# Designing a minibinder against RsmD: a walk through the edits

Our target was RsmD, the bacterial enzyme that methylates guanine 966 of 16S ribosomal RNA. The binder was a single small chain of 64 residues. All the structures and effects I describe were computed by a prediction model, and no experiment has confirmed any of them.

Target sequence: MRITGGDFKGRTLFFPKGVKERPTSDFLRQALFNLLPPVAGKNFLDLFSGSGSVGLEAASRDACHVFLMEKSRKLSGVIRKNIQALSLNQKCTVINVDVEAGLRNLAGKNYCMDIVFADPPYNRNWLNIILACLSRYRVVDKEGVIVIQHSVKENYREYLPENIYQIKQRKYGENALTFFQGEWR

Starting binder sequence: QNRTPEQLEREYRETLRAAGLPPATEAEVRAFVARYVGDSREAFRALIRLLNQSPGIPELFLAD

Folding the sequences together gives this model.
Amino acid sequence: MRITGGDFKGRTLFFPKGVKERPTSDFLRQALFNLLPPVAGKNFLDLFSGSGSVGLEAASRDACHVFLMEKSRKLSGVIRKNIQALSLNQKCTVINVDVEAGLRNLAGKNYCMDIVFADPPYNRNWLNIILACLSRYRVVDKEGVIVIQHSVKENYREYLPENIYQIKQRKYGENALTFFQGEWR
Amino acid sequence: QNRTPEQLEREYRETLRAAGLPPATEAEVRAFVARYVGDSREAFRALIRLLNQSPGIPELFLAD
């Protein structure tokens, strides 16, 4: 895995032996950042951070602050190692809890992100769970964007919460990047 | 949405702790609350600036 843009373009991220994880391809990560509004000066939330590749890409591209949420203690340790290796400690905060608890707490603190990204495990209904959580727990600025990476075969349209709506989608083989916005009272 | 003075105080103290910065004095807390009450967007930006000043890697331990 390599950073594809920004201050740390070309840097390789640490990934320990024996950890089974679907890495986001360098191509798909670059496509994501080409489709996003510019992240410079923005607050970015990575909900399923894994090794931190997407969140750290945002930091390399001069995001104001990046929140990296990861339930696994082992993967949170990997994220911290990568933050330290890149000297990105002043741009990154680690949140070592599950997604629902993390979103509930951030919403309770009135945190409003400019960009929220999620790359959850496929075929475990996470797309619909994430959308329901984001509908319930406001963590996105009214002009902010939610992006979820998911399988093209996932069914979500009939389950969309009333206050969350799709604004665009791009497909890359079996993968889709679907962009949403929301309206909170 | 606006934060109450009590919410601002809690968030300020918690953010300092998460960032590994010194605890605020009572005077500093009062000044923070007075400056940011009624302005949730600027309060949030101020809290982010504290995280950006962390000497380590800030961690938010989000308990129920």
């Amino acid at each position: 895995m390599r950073i594809t843009g920004g201050d740390f373009k070309g840097r390789t991220l640490f990934f320990p032996k024996g950890v089974k994880e679907r890495p986001t391809s360098d191509f798909l990560r670059q496509a994501l950042f080409n489709l996003l509004p510019p992240v410079a000066g923005k607050n970015f939330l990575d909900l399923f951070s894994g090794s931190g590749s997407v969140g750290l890409e945002a930091a390399s591209r001069d995001a104001c602050h990046v929140f990296l949420m990861e339930k696994s203690r082992k993967l949170s340790g990997v994220i911290r190692k990568n933050i330290q290796a890149l000297s990105l400690n002043q741009k990154c905060t680690v949140i070592n809890v599950d997604v629902e608890a993390g979103l509930r707490n951030l919403a309770g603190k009135n945190y409003c992100m400019d960009i929220v990204f999620a790359d959850p495990p496929y075929n475990r209904n996470w797309l619909n769970i994430i959308l329901a959580c984001l509908s319930r727990y406001r963590v996105v600025d009214k002009e902010g964007v939610i992006v979820i990476q998911h399988s093209v075969k996932e069914n979500y349209r009939e389950y969309l919460p009333e206050n969350i709506y799709q604004i665009k989608q791009r497909k890359y083989g079996e993968n889709a990047l679907t962009f949403f916005q929301g309206e909170w009272r | 949405q606006n934060r109450t003075p009590e919410q601002l105080e809690r968030e300020y103290r918690e953010t300092l702790r998460a960032a590994g910065l010194p605890p605020a004095t009572e005077a500093e807390v009062r000044a923070f609350v007075a400056r940011y009450v009624g302005d949730s967007r600027e309060a949030f930006r101020a809290l982010i600036r504290l995280l950006n000043q962390s000497p380590g890697i800030p961690e938010l331990f989000l308990a129920d």

## The site and the starting interface

The site on the target had a greasy centre with charges around it. His65, Phe67, Thr93 and Val94 lay on strands, and Tyr111 and Cys112 on a neighbouring loop. Around them sat three charged residues that matter here: Arg80, Lys109 and Asp141.

The binder met this surface in three places. Near its start, Arg3 reached Lys109 and Asn110, while Glu11 and Glu14 on helix 1 faced Lys109. On helix 3, Phe44, Ile48 and Leu51 covered the greasy centre, with Arg41 paired to Asp141 and Asn52 hydrogen-bonded to His65. Finally, the loop from Ser54 to Leu60 ran along Asn89, Arg80 and the strand at Thr93 and Val94. This starting design was our first current lead.

## Leucine 51 to valine

The first edit was leucine 51 to valine, on helix 3. Leu51 rested against the target's His65 and Phe67, and valine is also greasy but smaller.

Following this edit, predicted binding to the target was reduced, so the starting design remained the current lead. The model gave no trustworthy placement for Val51, so its contacts can't be read. A likely reason is that the shorter side chain filled less of the space beside His65 and Phe67.

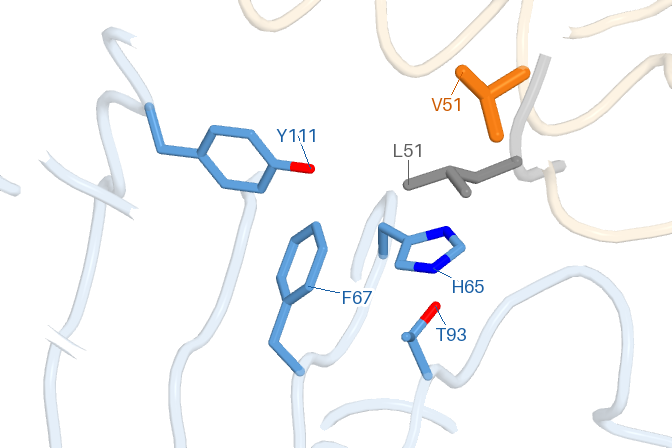
Leucine 51 to valine, with the old side chain in gray, the new one in orange and the target's His65, Phe67, Thr93 and Tyr111 in blue. Dashes in these pictures mark polar contacts in a single prediction; a bond that most other predictions lack is treated as absent in the text.

## Phenylalanine 44 to aspartate

Next came phenylalanine 44 to aspartate, one stretch earlier on helix 3. Phe44 lay against the target's Tyr111 and Cys112.

Where this edit was made, the binder's predicted affinity slipped, and by a large margin. The lead did not change. The pose was too uncertain to show what Asp44 touched, but a small charged group is probably a poor substitute for an aromatic ring against tyrosine and cysteine.

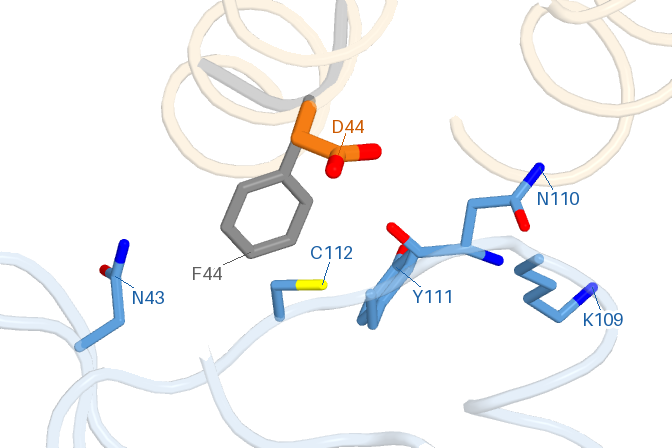
Phenylalanine 44 to aspartate, laid onto the earlier design's pose, near the target's Asn43, Lys109, Asn110, Tyr111 and Cys112.

## Leucine 51 to glutamine

We then returned to Leu51 and its contacts with His65 and Phe67, this time with leucine 51 to glutamine. Glutamine keeps much of the length but is polar.

The glutamine variant, modelled in complex with the target, was seemingly a weaker binder than the current lead, which stayed in place. No reliable contacts could be assigned to Gln51. Polarity was the probable problem, since length alone did not rescue the position.

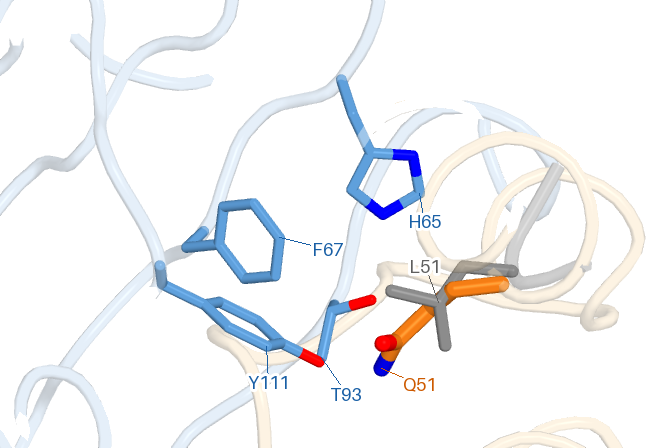
Leucine 51 to glutamine, laid onto the earlier design's pose, with the target's His65, Phe67, Thr93 and Tyr111.

## Glutamate 59 to serine

Glutamate 59 to serine moved us to the binder's closing loop. Glu59 lay along the target's Arg80 and formed a salt bridge with it.

The edit was predicted to weaken binding to the target severely, and the lead was kept. Where Ser59 settled is unclear. Serine has no charge, so it could not have replaced the salt bridge to Arg80, and that probably accounts for much of the loss.

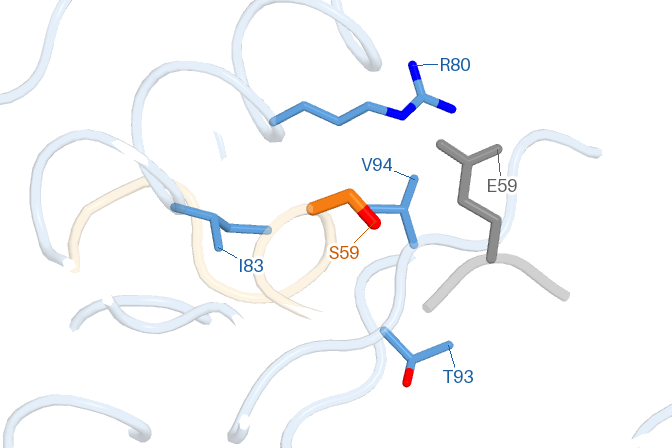
Glutamate 59 to serine, laid onto the earlier design's pose, with the target's Arg80, Ile83, Thr93 and Val94.

## Arginine 3 to methionine

Arginine 3 to methionine changed the loop ahead of helix 1. The Arg3 side chain hydrogen-bonded to the backbone of the target's Lys109 and Asn110, and also lay against Asn110.

For this edit, predicted binding to the target was higher, a plain gain, and the methionine 3 design became the current lead. Met3 kept its contact with Asn110 but gave up the hydrogen bonds. Elsewhere, the binder's Glu11 gained a salt bridge with Lys109. Removing a positive charge close to that lysine may have helped.

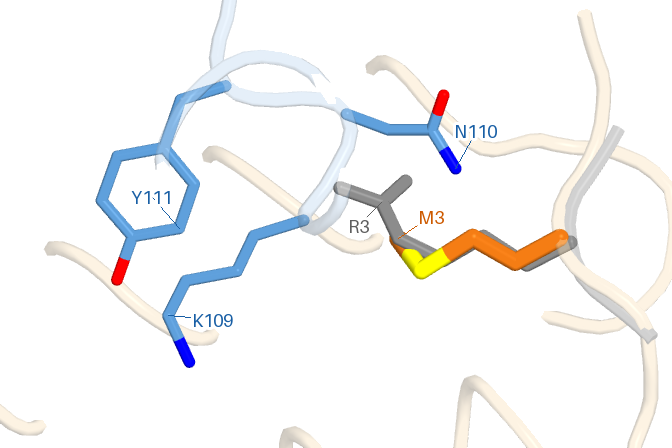
Arginine 3 to methionine, with the target's Lys109, Asn110 and Tyr111.

## Leucine 51 to threonine

On the new lead, leucine 51 to threonine was tried. Leu51 still covered His65 and Phe67; threonine is both smaller and more polar.

The predicted direction for binding was downward, and steeply so. The methionine 3 design stayed in front. Thr51 had no dependable modelled contacts. Valine had cut size and glutamine had added polarity; threonine did both, which may be why its drop was larger.

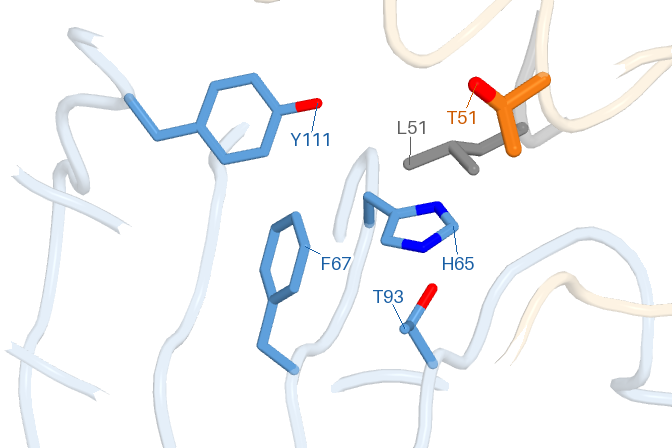
Leucine 51 to threonine, with the target's His65, Phe67, Thr93 and Tyr111.

## Leucine 62 to methionine

Leucine 62 to methionine fell near the end of the chain, in a loop where Leu62 had no lasting contact with the target.

Following this edit, predicted binding was essentially unaltered, and the lead was retained. Met62 made no lasting contact either. One greasy residue had replaced another away from the interface, so a flat result is unsurprising.

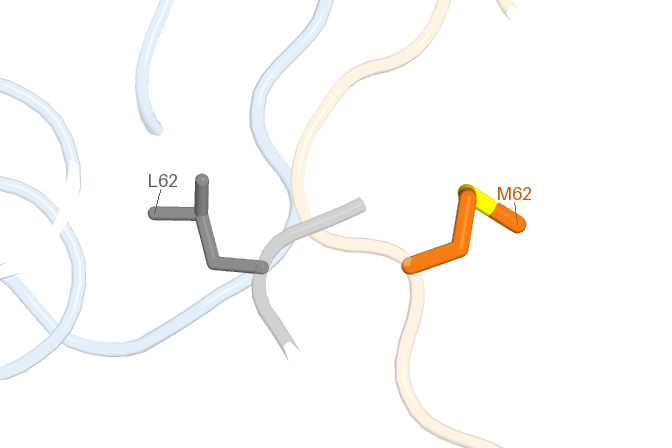
Leucine 62 to methionine, with the old binder laid onto the new pose and no target residue close enough to be drawn.

## Methionine 3 to aspartate, with arginine 41 to isoleucine

This round paired methionine 3 to aspartate with arginine 41 to isoleucine. Met3 touched the target's Asn110; Arg41, on helix 3, held a salt bridge with Asp141.

Where the two edits were made together, predicted affinity slipped badly, leaving the lead as it was. Neither new residue was placed with confidence. Isoleucine cannot pair with Asp141, a plausible contributor, but the round does not separate the two changes.

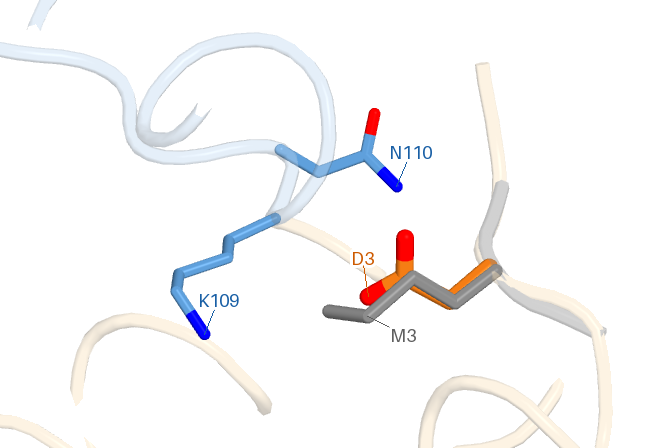
Methionine 3 to aspartate, laid onto the earlier design's pose, with the target's Lys109 and Asn110.

## Arginine 41 to glutamate, with leucine 62 to methionine

Arginine 41 to glutamate came with leucine 62 to methionine. The first reversed the charge facing the target's Asp141; the second was at the position without lasting contacts.

This double variant, modelled in complex with the target, was seemingly a far weaker binder, and the lead held. Its contacts could not be resolved. Because methionine 62 alone had made no real difference on this same lead, the loss points to position 41, where glutamate would probably repel Asp141.

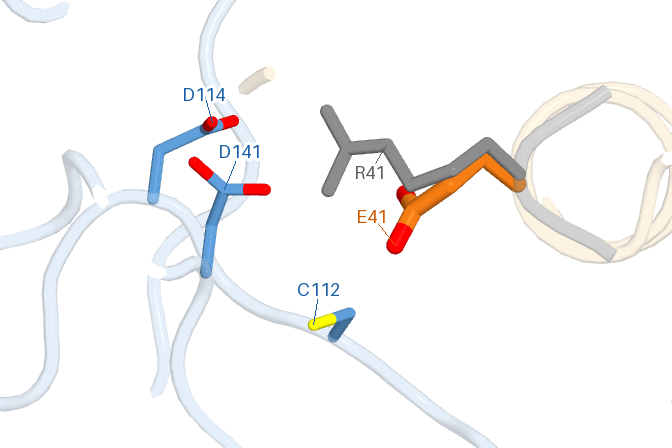
Arginine 41 to glutamate, laid onto the earlier design's pose, with the target's Cys112, Asp114 and Asp141.

## Glutamate 59 to phenylalanine, with leucine 62 to phenylalanine

Here glutamate 59 to phenylalanine was combined with leucine 62 to phenylalanine. Glu59 held its salt bridge to Arg80, while Leu62 had no steady partner.

Together the edits were predicted to weaken binding to the target sharply, and the lead survived. The model left both rings without a firm position. Phenylalanine, like serine before it, cannot supply the charge that met Arg80, though the change at 62 may have contributed.

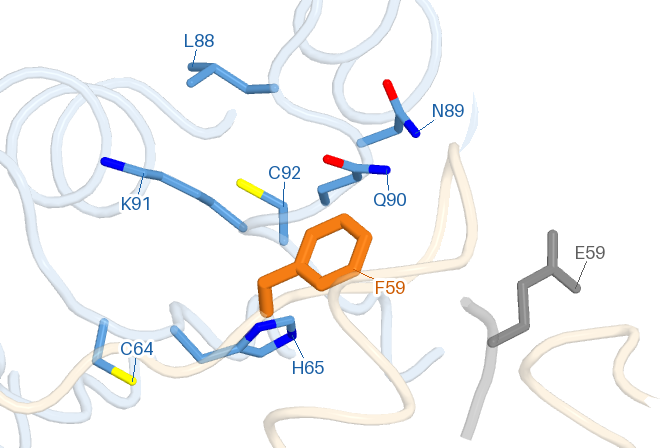
Glutamate 59 to phenylalanine, laid onto the earlier design's pose, with the target's Cys64, His65, Leu88, Asn89, Gln90, Lys91 and Cys92.

## Asparagine 52 to leucine

Asparagine 52 to leucine altered the end of helix 3, where Asn52 hydrogen-bonded to the target's His65.

For this edit, predicted binding to the target was much lower, so the lead was not replaced. Leu52's surroundings were left uncertain. Leucine is similar in size but its side chain cannot hydrogen-bond, which suggests that the polar link to His65 mattered.

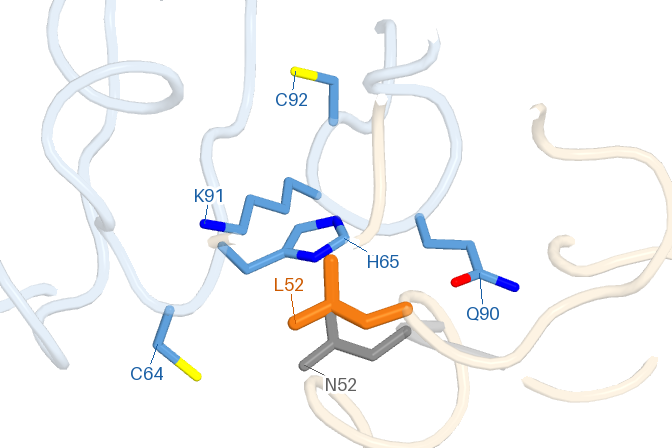
Asparagine 52 to leucine, laid onto the earlier design's pose, with the target's Cys64, His65, Gln90, Lys91 and Cys92.

## Glutamate 11 to phenylalanine, with leucine 62 to lysine

Glutamate 11 to phenylalanine was joined by leucine 62 to lysine. Glu11, on helix 1, lay against the target's Lys109 and paired with its charge; Leu62 again had no lasting contact.

The predicted direction for binding was strongly downward, and we kept the lead. No new contacts could be trusted. Losing the negative charge opposite Lys109 probably hurt, but lysine 62 was never tested alone, so the blame stays shared.

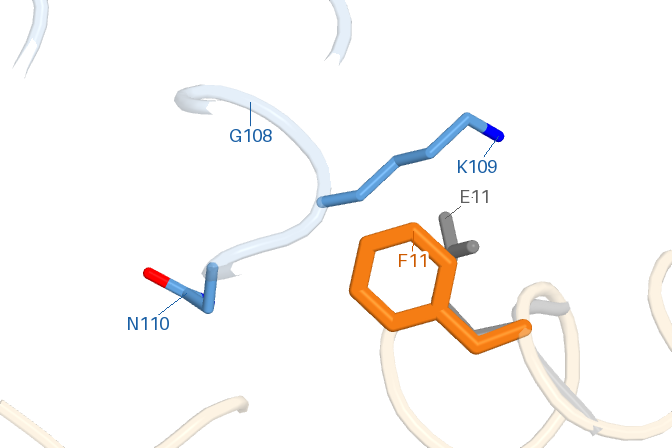
Glutamate 11 to phenylalanine, laid onto the earlier design's pose, with the target's Gly108, Lys109 and Asn110.

## Leucine 62 to histidine

Leucine 62 to histidine, made alone, put a polar ring at the position that had no steady target contact.

Following this edit, predicted binding to the target was about the same, and the lead carried on. His62 found no steady contact either. The position seems to lie far enough from the target to accept this change.

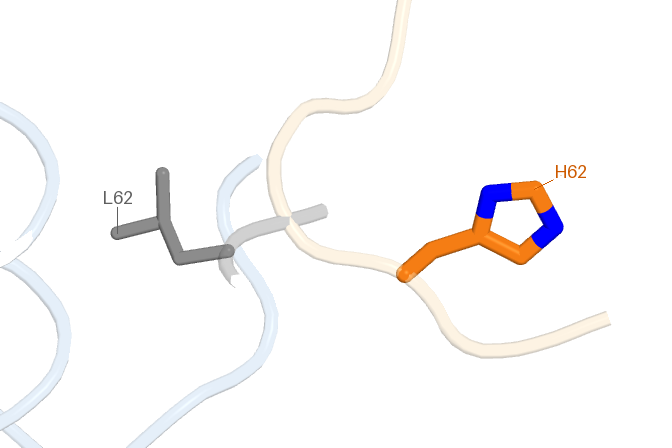
Leucine 62 to histidine, with the old binder laid onto the new pose and no target residue close enough to be drawn.

## Glutamate 14 to lysine, with proline 55 to alanine

Glutamate 14 to lysine was made with proline 55 to alanine. Glu14, on helix 1, formed a salt bridge with the target's Lys109, while Pro55, in the loop after helix 3, only grazed Asn89.

Where both were made, the binder's predicted affinity slipped a long way, and the lead stood. The new contacts were indeterminate. Lysine facing lysine should repel, a likely part of the loss, though the proline change was not isolated.

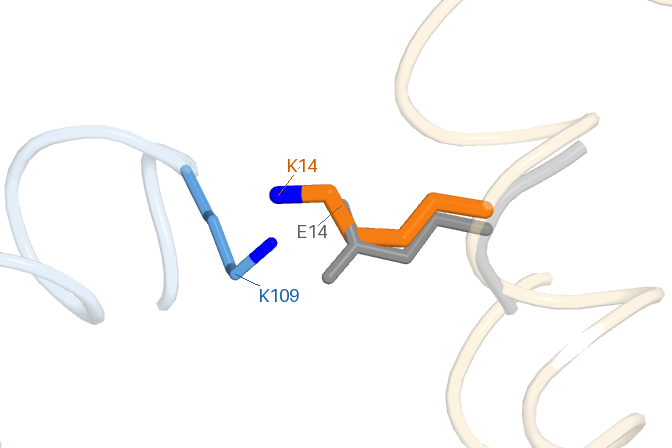
Glutamate 14 to lysine, laid onto the earlier design's pose, with the target's Lys109.

## Isoleucine 48 to valine, with proline 58 to alanine

This round joined isoleucine 48 to valine with proline 58 to alanine. Ile48, on helix 3, covered the target's His65 and Phe67. Pro58, in the closing loop, touched Thr93 and shared a backbone hydrogen bond with Val94.

The double variant, modelled in complex with the target, was seemingly a stronger binder, by a plain margin, and became the current lead. Val48 kept His65 but not Phe67, and Ala58 kept both of its contacts. Meanwhile the binder's Phe44 gained Phe67 and Met113, and the backbone hydrogen bonds to Asn89 from Ser54 and Gly56 gave way to one from Ser54 to Gln90. The smaller valine may have made room for Phe44, but the gain belongs to the pair.

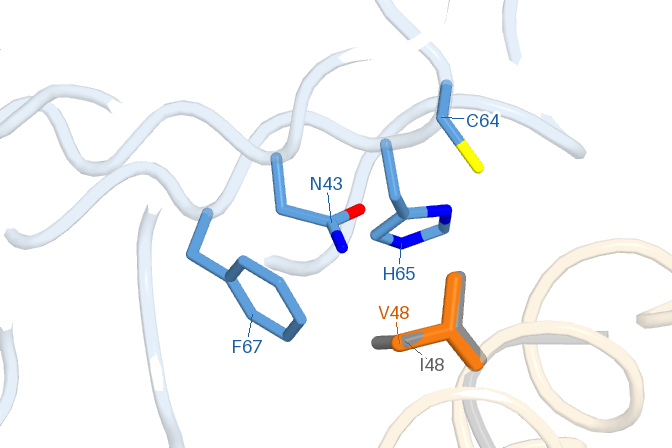
Isoleucine 48 to valine, with the target's Asn43, Cys64, His65 and Phe67.

## Methionine 3 to histidine, with leucine 51 to asparagine

On this lead, methionine 3 to histidine was paired with leucine 51 to asparagine. Met3 touched Asn110, and Leu51 covered His65 and Phe67.

The pair was predicted to weaken binding to the target greatly, so the lead was unchanged. Neither residue had a credible modelled position. Asparagine is smaller and more polar than leucine, which fits the earlier rounds at 51, but histidine 3 cannot be cleared.

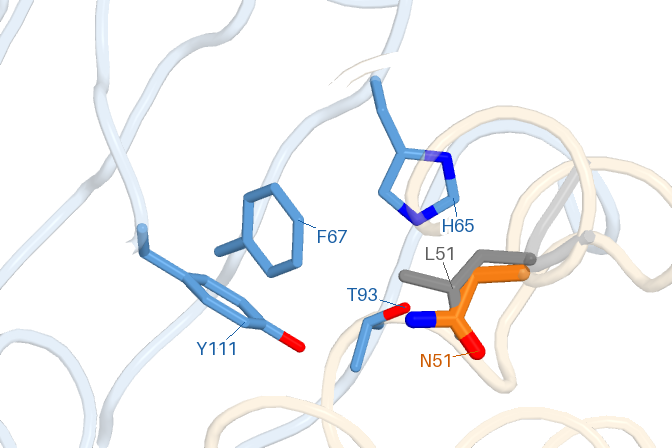
Leucine 51 to asparagine, laid onto the earlier design's pose, with the target's His65, Phe67, Thr93 and Tyr111.

## Valine 48 to threonine, with leucine 51 to serine

Valine 48 to threonine and leucine 51 to serine changed two neighbours on helix 3. Val48 rested on His65, and Leu51 on His65 and Phe67.

For this pair, predicted binding to the target was far lower, and the lead stayed put. The contacts could not be read with confidence. Two polar side chains probably suited the greasy centre poorly, though their shares can't be divided.

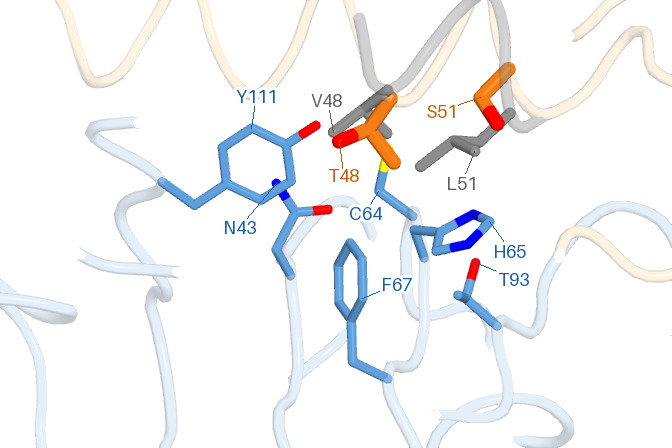
Valine 48 to threonine and leucine 51 to serine, with the target's Asn43, Cys64, His65, Phe67, Thr93 and Tyr111.

## Asparagine 2 to leucine, with valine 37 to glutamate

Asparagine 2 to leucine was combined with valine 37 to glutamate. Asn2, in the opening loop, only brushed the target's Asn110, and Val37, in the loop before helix 3, had no steady contact.

The predicted direction for binding was upward, a plain gain, and this design took the lead. Yet Leu2 still only brushed Asn110, and Glu37 still touched nothing steadily. The contacts do not explain the improvement, nor which edit produced it.

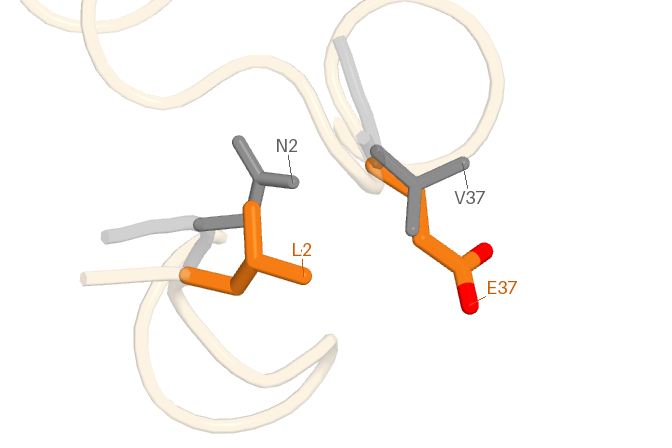
Asparagine 2 to leucine and valine 37 to glutamate, with no target residue close enough to be drawn.

## The design we ended with

That design finished as the overall best, with a large predicted improvement over the start. It carried leucine 2, methionine 3, glutamate 37, valine 48 and alanine 58.

Final binder sequence: QLMTPEQLEREYRETLRAAGLPPATEAEVRAFVARYEGDSREAFRALVRLLNQSPGIAELFLAD

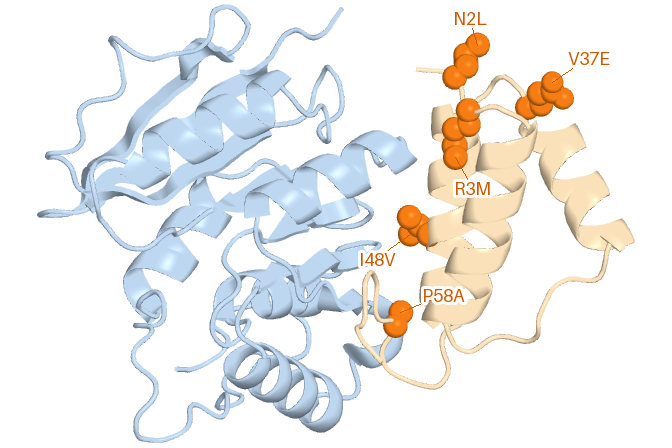
The whole final complex, with the target in pale blue, the binder in pale orange and the side chains that differ from the start as orange spheres.

## What this target wants from a binder

The predictions favored a greasy centre on helix 3. Position 51 wanted leucine: every replacement lost, whether smaller, more polar or both, although asparagine and serine were tried only in pairs. Position 44 favored phenylalanine over aspartate, and 48 accepted valine alongside alanine 58. Position 52 favored asparagine, which can hydrogen-bond to the target's His65.

Around that centre, the predictions favored opposite charges. Position 59 wanted glutamate for Arg80, and 41 wanted arginine for Asp141. Glutamates at 11 and 14 suited Lys109, though the evidence there came only from paired edits. At position 3, methionine beat arginine; aspartate and histidine were never tested there alone.

The loop from 54 to 60 also held backbone hydrogen bonds to Asn89, Gln90 and Val94, while Ile57 and Leu60 added greasy contacts that were never challenged. Position 62 tolerated methionine and histidine, so it offered little to gain. The changes to avoid, on these predictions, are polar or shortened side chains at 51, a charge at 44, and lost or reversed charges opposite Arg80 and Asp141.